# Designing a minibinder against a polyketide cyclase family protein

The binder covered two neighboring surfaces of the target: a greasy patch formed by a helix and nearby loops, and a strand face rich in charged side chains. The target was a Methanosarcinaceae protein, or possibly one domain of it, from the polyketide cyclase/dehydrase and lipid transport family.

Target sequence: MHKICTDIVIEAPINEVWDLLTDFHNFETWNPFITKIKGKLELGSKLEVHLHPPGTKGIDMSPVITKVEPFNEFRWIGNLWVKGIFDGEHAFRLEELENGRTRLIQCERFKGILAPLILYVLGEKTRAGFEKMNSSLKNECEKRNKKGFTQCVPSA

Starting design, a 93-residue helical minibinder: AARRRAADAFFQFLAEIVLQAFPHLGPDNRYLARLALAFMKNGNHRGLLALAAAISLPLRALMRRRREDEDDRLFDEWDDRRRRRRRRRRRRA

All structures and binding effects here were computed, and only experiments could confirm them. Each step changed the best design so far, called the current lead, and was judged against it. Changed residues always belong to the binder, and the residues they touch belong to the target.

## 1. His24 to Arg, Ser56 to Gln

His24, in helix 1, rested against target Tyr120. Ser56, in helix 3, hydrogen-bonded to the backbone of Ile113 and Leu117 and touched Leu114.

The pair was predicted to diminish binding sharply. Arg24 found no stable partner, Gln56 touched only Pro116, and the binder shifted, pulling its Phe13 off target Ile118 and Leu122. Glutamine may have been too long for serine's niche.

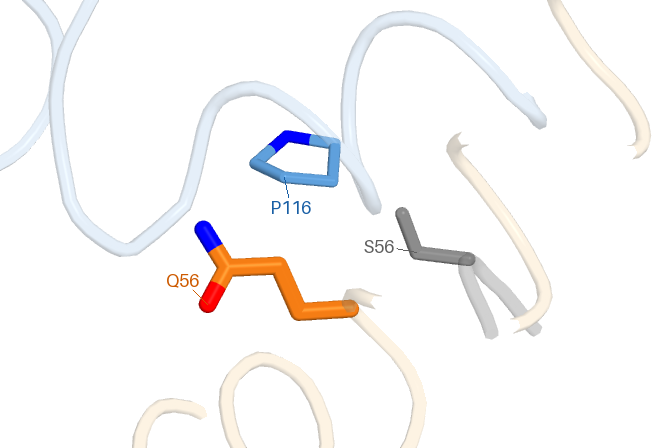
Ser56 to Gln near target Pro116, with the old binder overlaid on the new pose, the old side chain gray, the new one orange and target residues blue. Dashes in these pictures mark polar contacts in a single prediction; a bond that most other predictions lack is treated as absent in the text.

## 2. His24 to Arg, Ser56 to Gln, Trp78 to Ile

The same two changes were joined by one in helix 4, where Trp78 lay on target Arg93 and Ile105.

This was computed to be strongly unfavorable. Ile78 kept both partners and added Cys107 and backbone hydrogen bonds, but the pose shifted again, leaving Arg24 and Gln56 without lasting contacts. The shared pair was the likely cause.

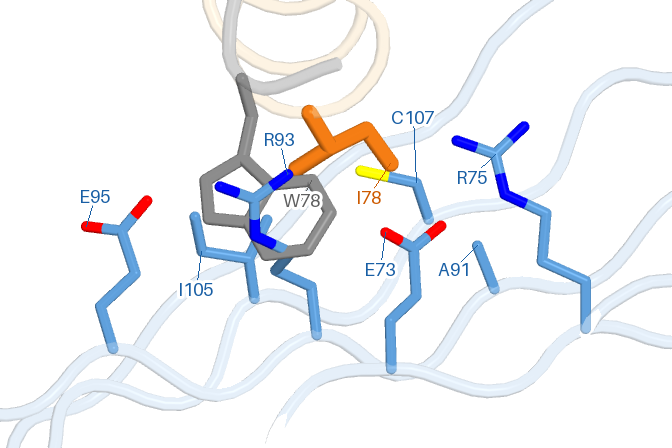
Trp78 to Ile, with target Arg75, Arg93, Ile105 and Cys107.

## 3. Gln20 to Glu, Leu74 to Gln

Gln20, in helix 1, touched target Val121, and Leu74, in helix 4, touched Cys5.

Predicted binding was greatly diminished, and no reliable pose emerged. Greater polarity at two nonpolar contacts could have been costly, but there was no trustworthy structure to show it.

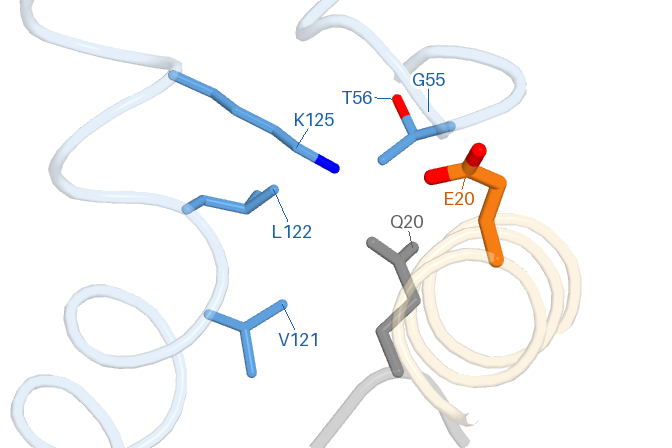
Gln20 to Glu, overlaid on the earlier design's pose, near target Val121, Leu122 and Lys125.

## 4. Gln20 to Trp, Leu49 to Trp, Arg82 to Gln

Gln20 met target Val121, Leu49 in helix 3 leaned on Trp81, and Arg82 in helix 5 had no regular partner.

The trio was computed to be highly unfavorable, with the binder's placement uncertain. Crowding by two tryptophans was one possible explanation.

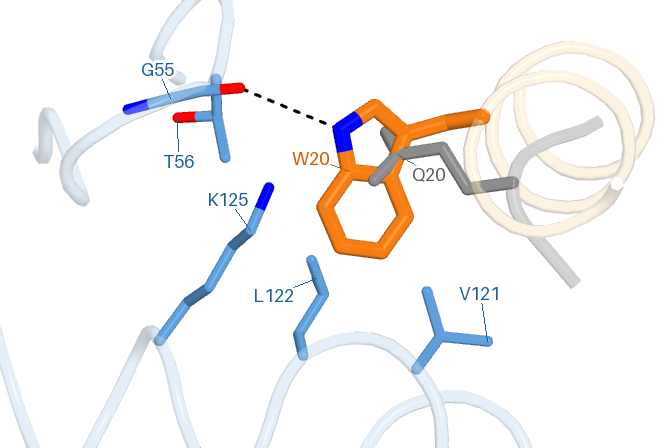
Gln20 to Trp, near target Thr56, Val121 and Leu122.

## 5. Ala52 to Gly, Leu74 to Ile

Ala52, in helix 3, sat against target Leu114, while Leu74 contacted Cys5.

Together the changes were predicted to diminish binding. Gly52 only grazed Leu114 and Leu117. Ile74 still met Cys5, but binder Phe75 lost Cys107 and its hydrogen bond to Arg93. Glycine's missing methyl group and isoleucine's different branching may each have loosened the fit.

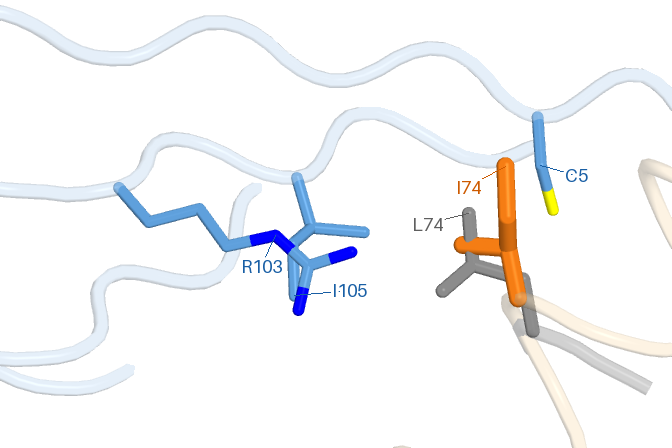
Leu74 to Ile, with target Cys5, Arg103 and Ile105.

## 6. Ile17 to Lys, Ala21 to Val, Leu74 to Ile

In helix 1, Ile17 nestled among target Leu117, Ile118, Val121 and Leu122, while Ala21 brushed Leu117 and Val121. Leu74 touched Cys5.

The computed effect was very unfavorable. Val21 met Leu117 and Tyr120, and Ile74 kept Cys5, but Lys17 lost Ile118 and Leu122. Placing a charge in this oily cluster was probably the main cost.

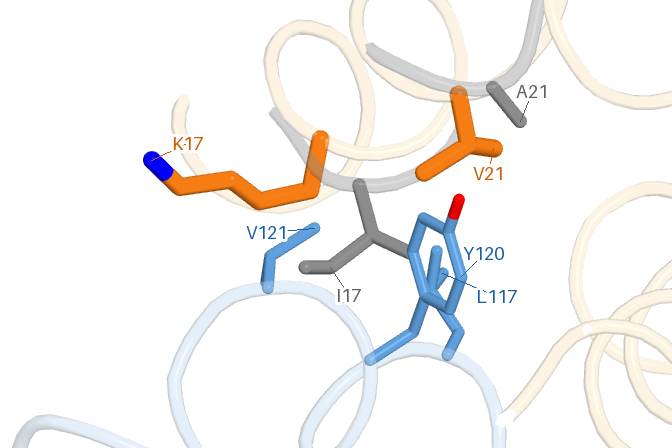
Ile17 to Lys and Ala21 to Val, with the old binder overlaid on the new pose, beside target Leu117, Tyr120 and Val121.

## 7. His24 to Arg, Arg67 to Ser, Phe75 to Trp

His24 touched target Tyr120, and Arg67, in a loop, had no consistent contact. Phe75, in helix 4, lay across Lys3, Cys5, Cys107 and Arg109, with a backbone hydrogen bond to Arg93.

This set was predicted to boost binding, and the design became the current lead. Arg24 hydrogen-bonded to the backbone of Tyr120 and Val121, Trp75 added Ala91 to the old contacts, and Ser67 barely reached His2. Arginine's reach and tryptophan's broader ring may both have helped. With serine retained at 56, Arg24 now engaged the target, casting suspicion on Gln56 in steps 1 and 2.

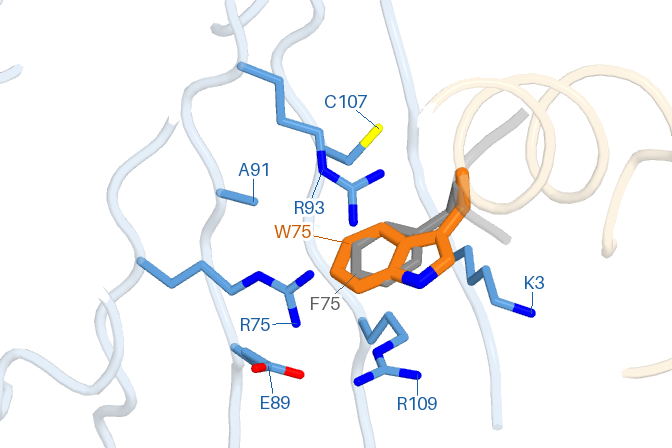
Phe75 to Trp, among target Lys3, Ala91, Arg93, Cys107 and Arg109.

## 8. Arg24 to Trp, Ser56 to Val

Both residues bonded to target backbone, Arg24 at Tyr120 and Val121, and Ser56 at Ile113 and Leu117.

Replacing them was computed to be severely unfavorable, and no dependable pose was found. Valine lacks serine's hydroxyl and tryptophan lacks arginine's flexible, charged tip, so both anchors may have been lost.

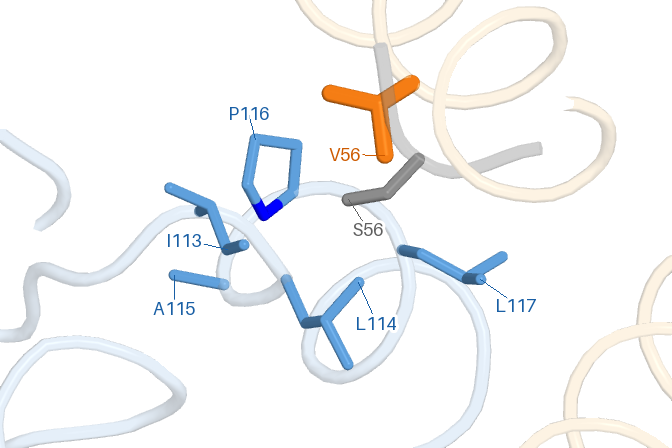
Ser56 to Val, beside target Ile113 through Leu117.

## 9. Arg24 to Trp, Ile55 to Trp

Arg24 held target Tyr120 and Val121, while Ile55, in helix 3, only skimmed Leu117.

The changes were predicted to diminish binding substantially. Neither tryptophan settled against the target, so the added bulk apparently offered nothing in return for arginine's hydrogen bonds.

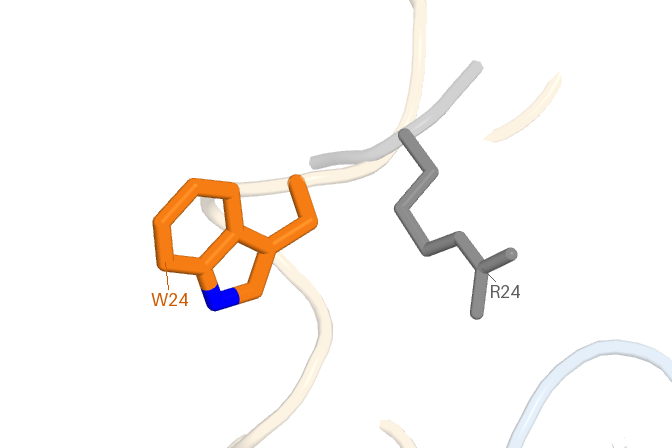
Arg24 to Trp, with the old binder overlaid on the new pose and no target residue near enough to draw.

## 10. Ser56 to Gln, Trp78 to Ile, Asp79 to Glu

Ser56 bonded to target Ile113 and Leu117, and Trp78 covered Glu73, Arg93 and Ile105. Asp79, in a loop, formed salt bridges with Arg75 and Arg93.

The combination was computed to be unfavorable. Gln56 preserved the hydrogen bonds this time, but binder Leu25 left target Tyr120 and binder Leu59 left Pro116, suggesting that the longer side chain displaced its neighbors. Ile78 gained Cys107 in place of Glu73, and Glu79 bridged only to Arg75.

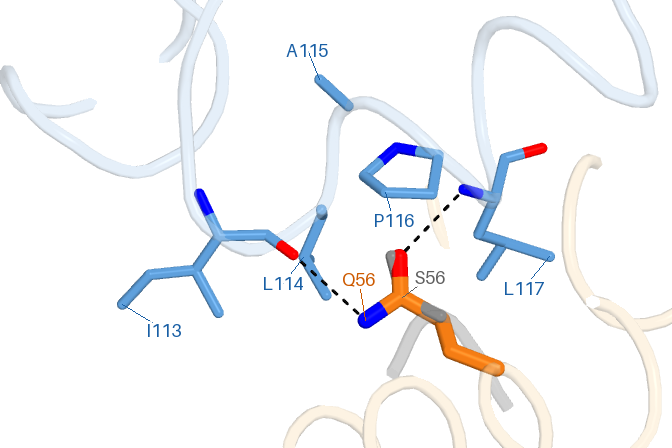
Ser56 to Gln, beside target Ile113, Leu114, Pro116 and Leu117.

## 11. Glu70 to Arg, Trp78 to Ile

Both positions lay in helix 4. Glu70 had no persistent partner, and Trp78 rested on target Glu73, Arg93 and Ile105.

A boost in binding was predicted, making this the current lead. Arg70 formed a salt bridge with Asp7. Ile78 touched Arg93, Ile105 and Cys107 and made a backbone hydrogen bond to target Arg75. Binder Glu68 also paired with Arg127. The charge reversal plausibly suited the acidic Asp7, although its effect could not be separated from isoleucine's.

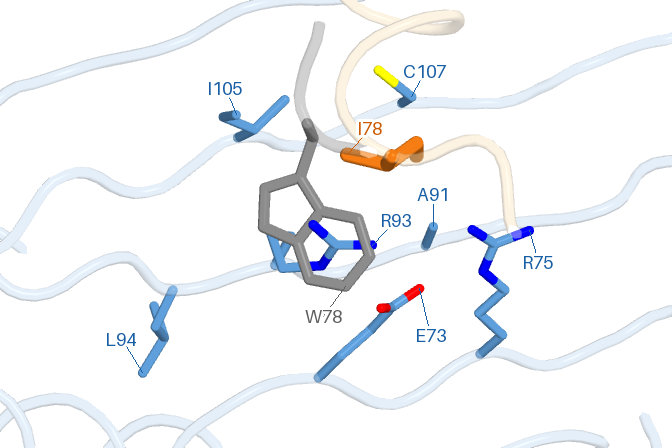
Trp78 to Ile, with target Arg75, Arg93, Ile105 and Cys107.

## 12. Leu59 to Val, Leu74 to Gln

Leu59, in helix 3, spanned target Pro116, Leu117 and Tyr120. Leu74 now touched Cys5, Thr6, Asp7 and Ile105.

These changes were computed to be unfavorable. Val59 lost Leu117, and Gln74 retained only Cys5 and Ile105. A shorter side chain and a more polar one probably covered the surface less well.

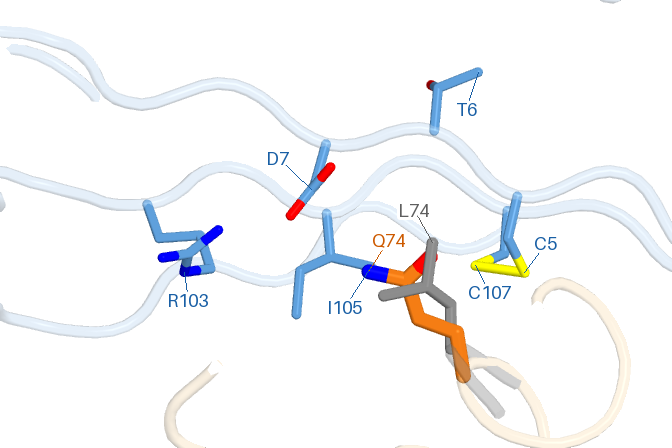
Leu74 to Gln, near target Cys5, Thr6, Asp7 and Ile105.

## 13. Ala6 to Glu, Ser56 to Gln

Ala6, in helix 1, made no regular contact, whereas Ser56 gripped the target backbone at Ile113 and Leu117.

Binding was predicted to diminish markedly. Glu6 scarcely touched Trp81, Gln56 met only Pro116, and binder Phe13 lost Leu80, Ile118 and Leu122. The resemblance to step 1 implicated glutamine.

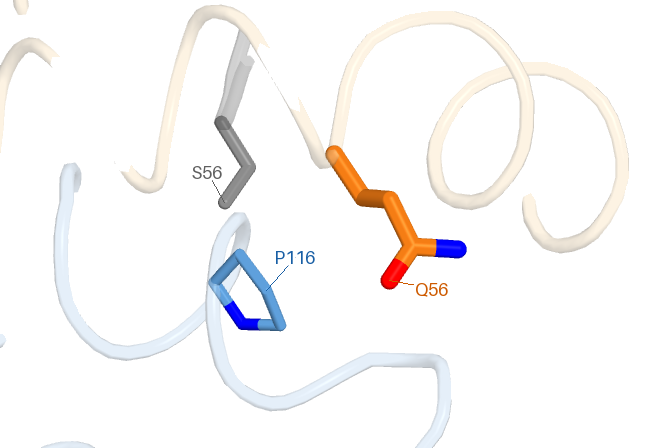
Ser56 to Gln near target Pro116, with the old binder overlaid on the new pose.

## 14. Ala7 to Gln, Leu49 to Phe, Ser56 to Gln

Ala7, in helix 1, grazed target Trp81, and Leu49 pressed against it. Ser56 bonded to Ile113 and Leu117.

The computed result was unfavorable. Gln7 met Trp81, and Phe49 reached Trp81, Ile85 and Leu114. However, Gln56 made no hydrogen bonds, and binder Phe13 again left Ile118 and Leu122. The extra packing apparently could not offset these losses.

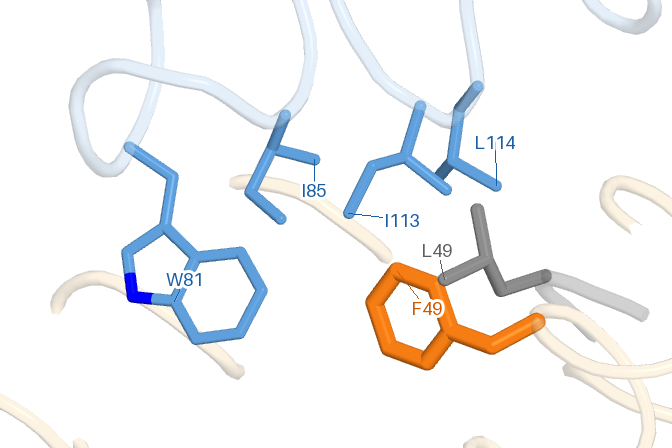
Leu49 to Phe, with the old binder overlaid on the new pose, among target Trp81, Ile85, Ile113 and Leu114.

## 15. Phe13 to Tyr, Met63 to Thr

Phe13, in helix 1, sat among target Thr56, Ile59, Leu80, Ile118 and Leu122. Met63, in helix 3, touched Pro116, Leu119 and Tyr120.

The two changes were predicted to diminish binding. Tyr13 lost Thr56 and Ile118, while Thr63 gave up Leu119 and Tyr120 for a contact and backbone hydrogen bond with His2. The largely nonpolar pocket may have disfavored tyrosine's hydroxyl, and threonine lacked methionine's reach.

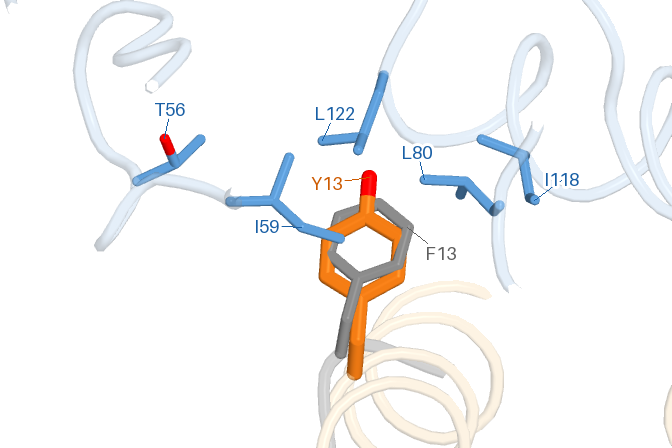
Phe13 to Tyr, among target Thr56, Ile59, Leu80, Ile118 and Leu122.

## 16. Ser56 to Gln, Leu74 to Gln

Ser56 bonded to target Ile113 and Leu117, and Leu74 lay over Cys5, Thr6, Asp7 and Ile105.

This pair was computed to be deeply unfavorable. Gln56 kept the hydrogen bonds, but binder Leu25 and Leu59 lost the same contacts as in step 10. Gln74 kept Cys5 and hydrogen-bonded to Asp7 but left Thr6 and Ile105. Lost packing may have contributed, though the contacts did not fully explain so large a drop.

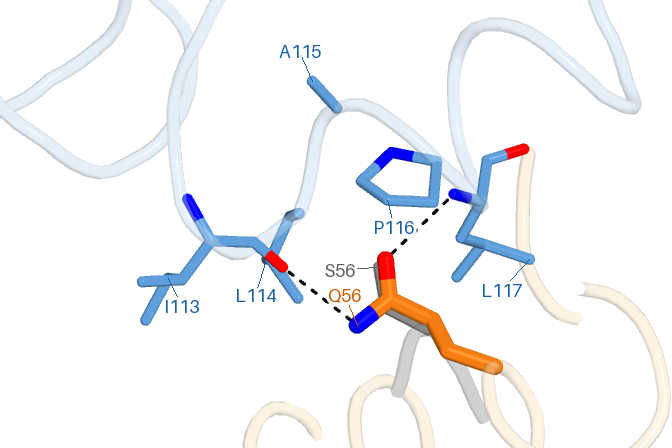
Ser56 to Gln, alongside target Ile113 through Leu117.

## The final design

The best design came from step 11, and its predicted binding was far better than the starting design's. It carried His24 to Arg, Arg67 to Ser, Glu70 to Arg, Phe75 to Trp and Trp78 to Ile.

Final sequence: AARRRAADAFFQFLAEIVLQAFPRLGPDNRYLARLALAFMKNGNHRGLLALAAAISLPLRALMRRRSEDRDDRLWDEIDDRRRRRRRRRRRRA

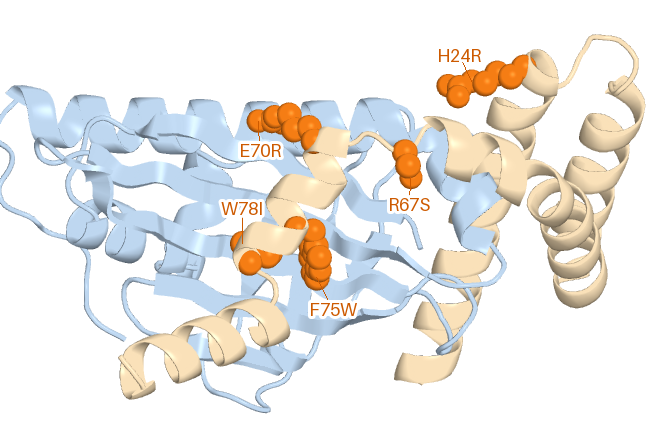
The final complex, with the target pale blue, the binder pale orange and side chains that differ from the start as orange spheres.

## What this target wants from a binder

On the greasy patch, the predictions favored nonpolar binder side chains: Phe13 and Ile17 against target Ile118 and Leu122, Phe10 and Leu49 against Trp81, Ala52 against Leu114, and Leu59 and Met63 against Pro116 and Tyr120. They also favored two polar anchors to target backbone, a small serine at 56 and a long arginine at 24.

On the strand face, they favored binder Leu74, Trp75 and Ile78 over target Cys5, Ile105 and Cys107. Complementary charges bordered this packing, with binder Arg70 meeting target Asp7, Asp72 meeting Lys3, and Glu68 and Asp71 meeting Arg127.

The predictions argued against larger residues at 56, tryptophan at 24, charge at 17, replacing Leu74, and shortening the side chains at 52, 59 or 63. Because changes always came in groups, these preferences remained inferences, with the most repeated evidence supporting serine at 56.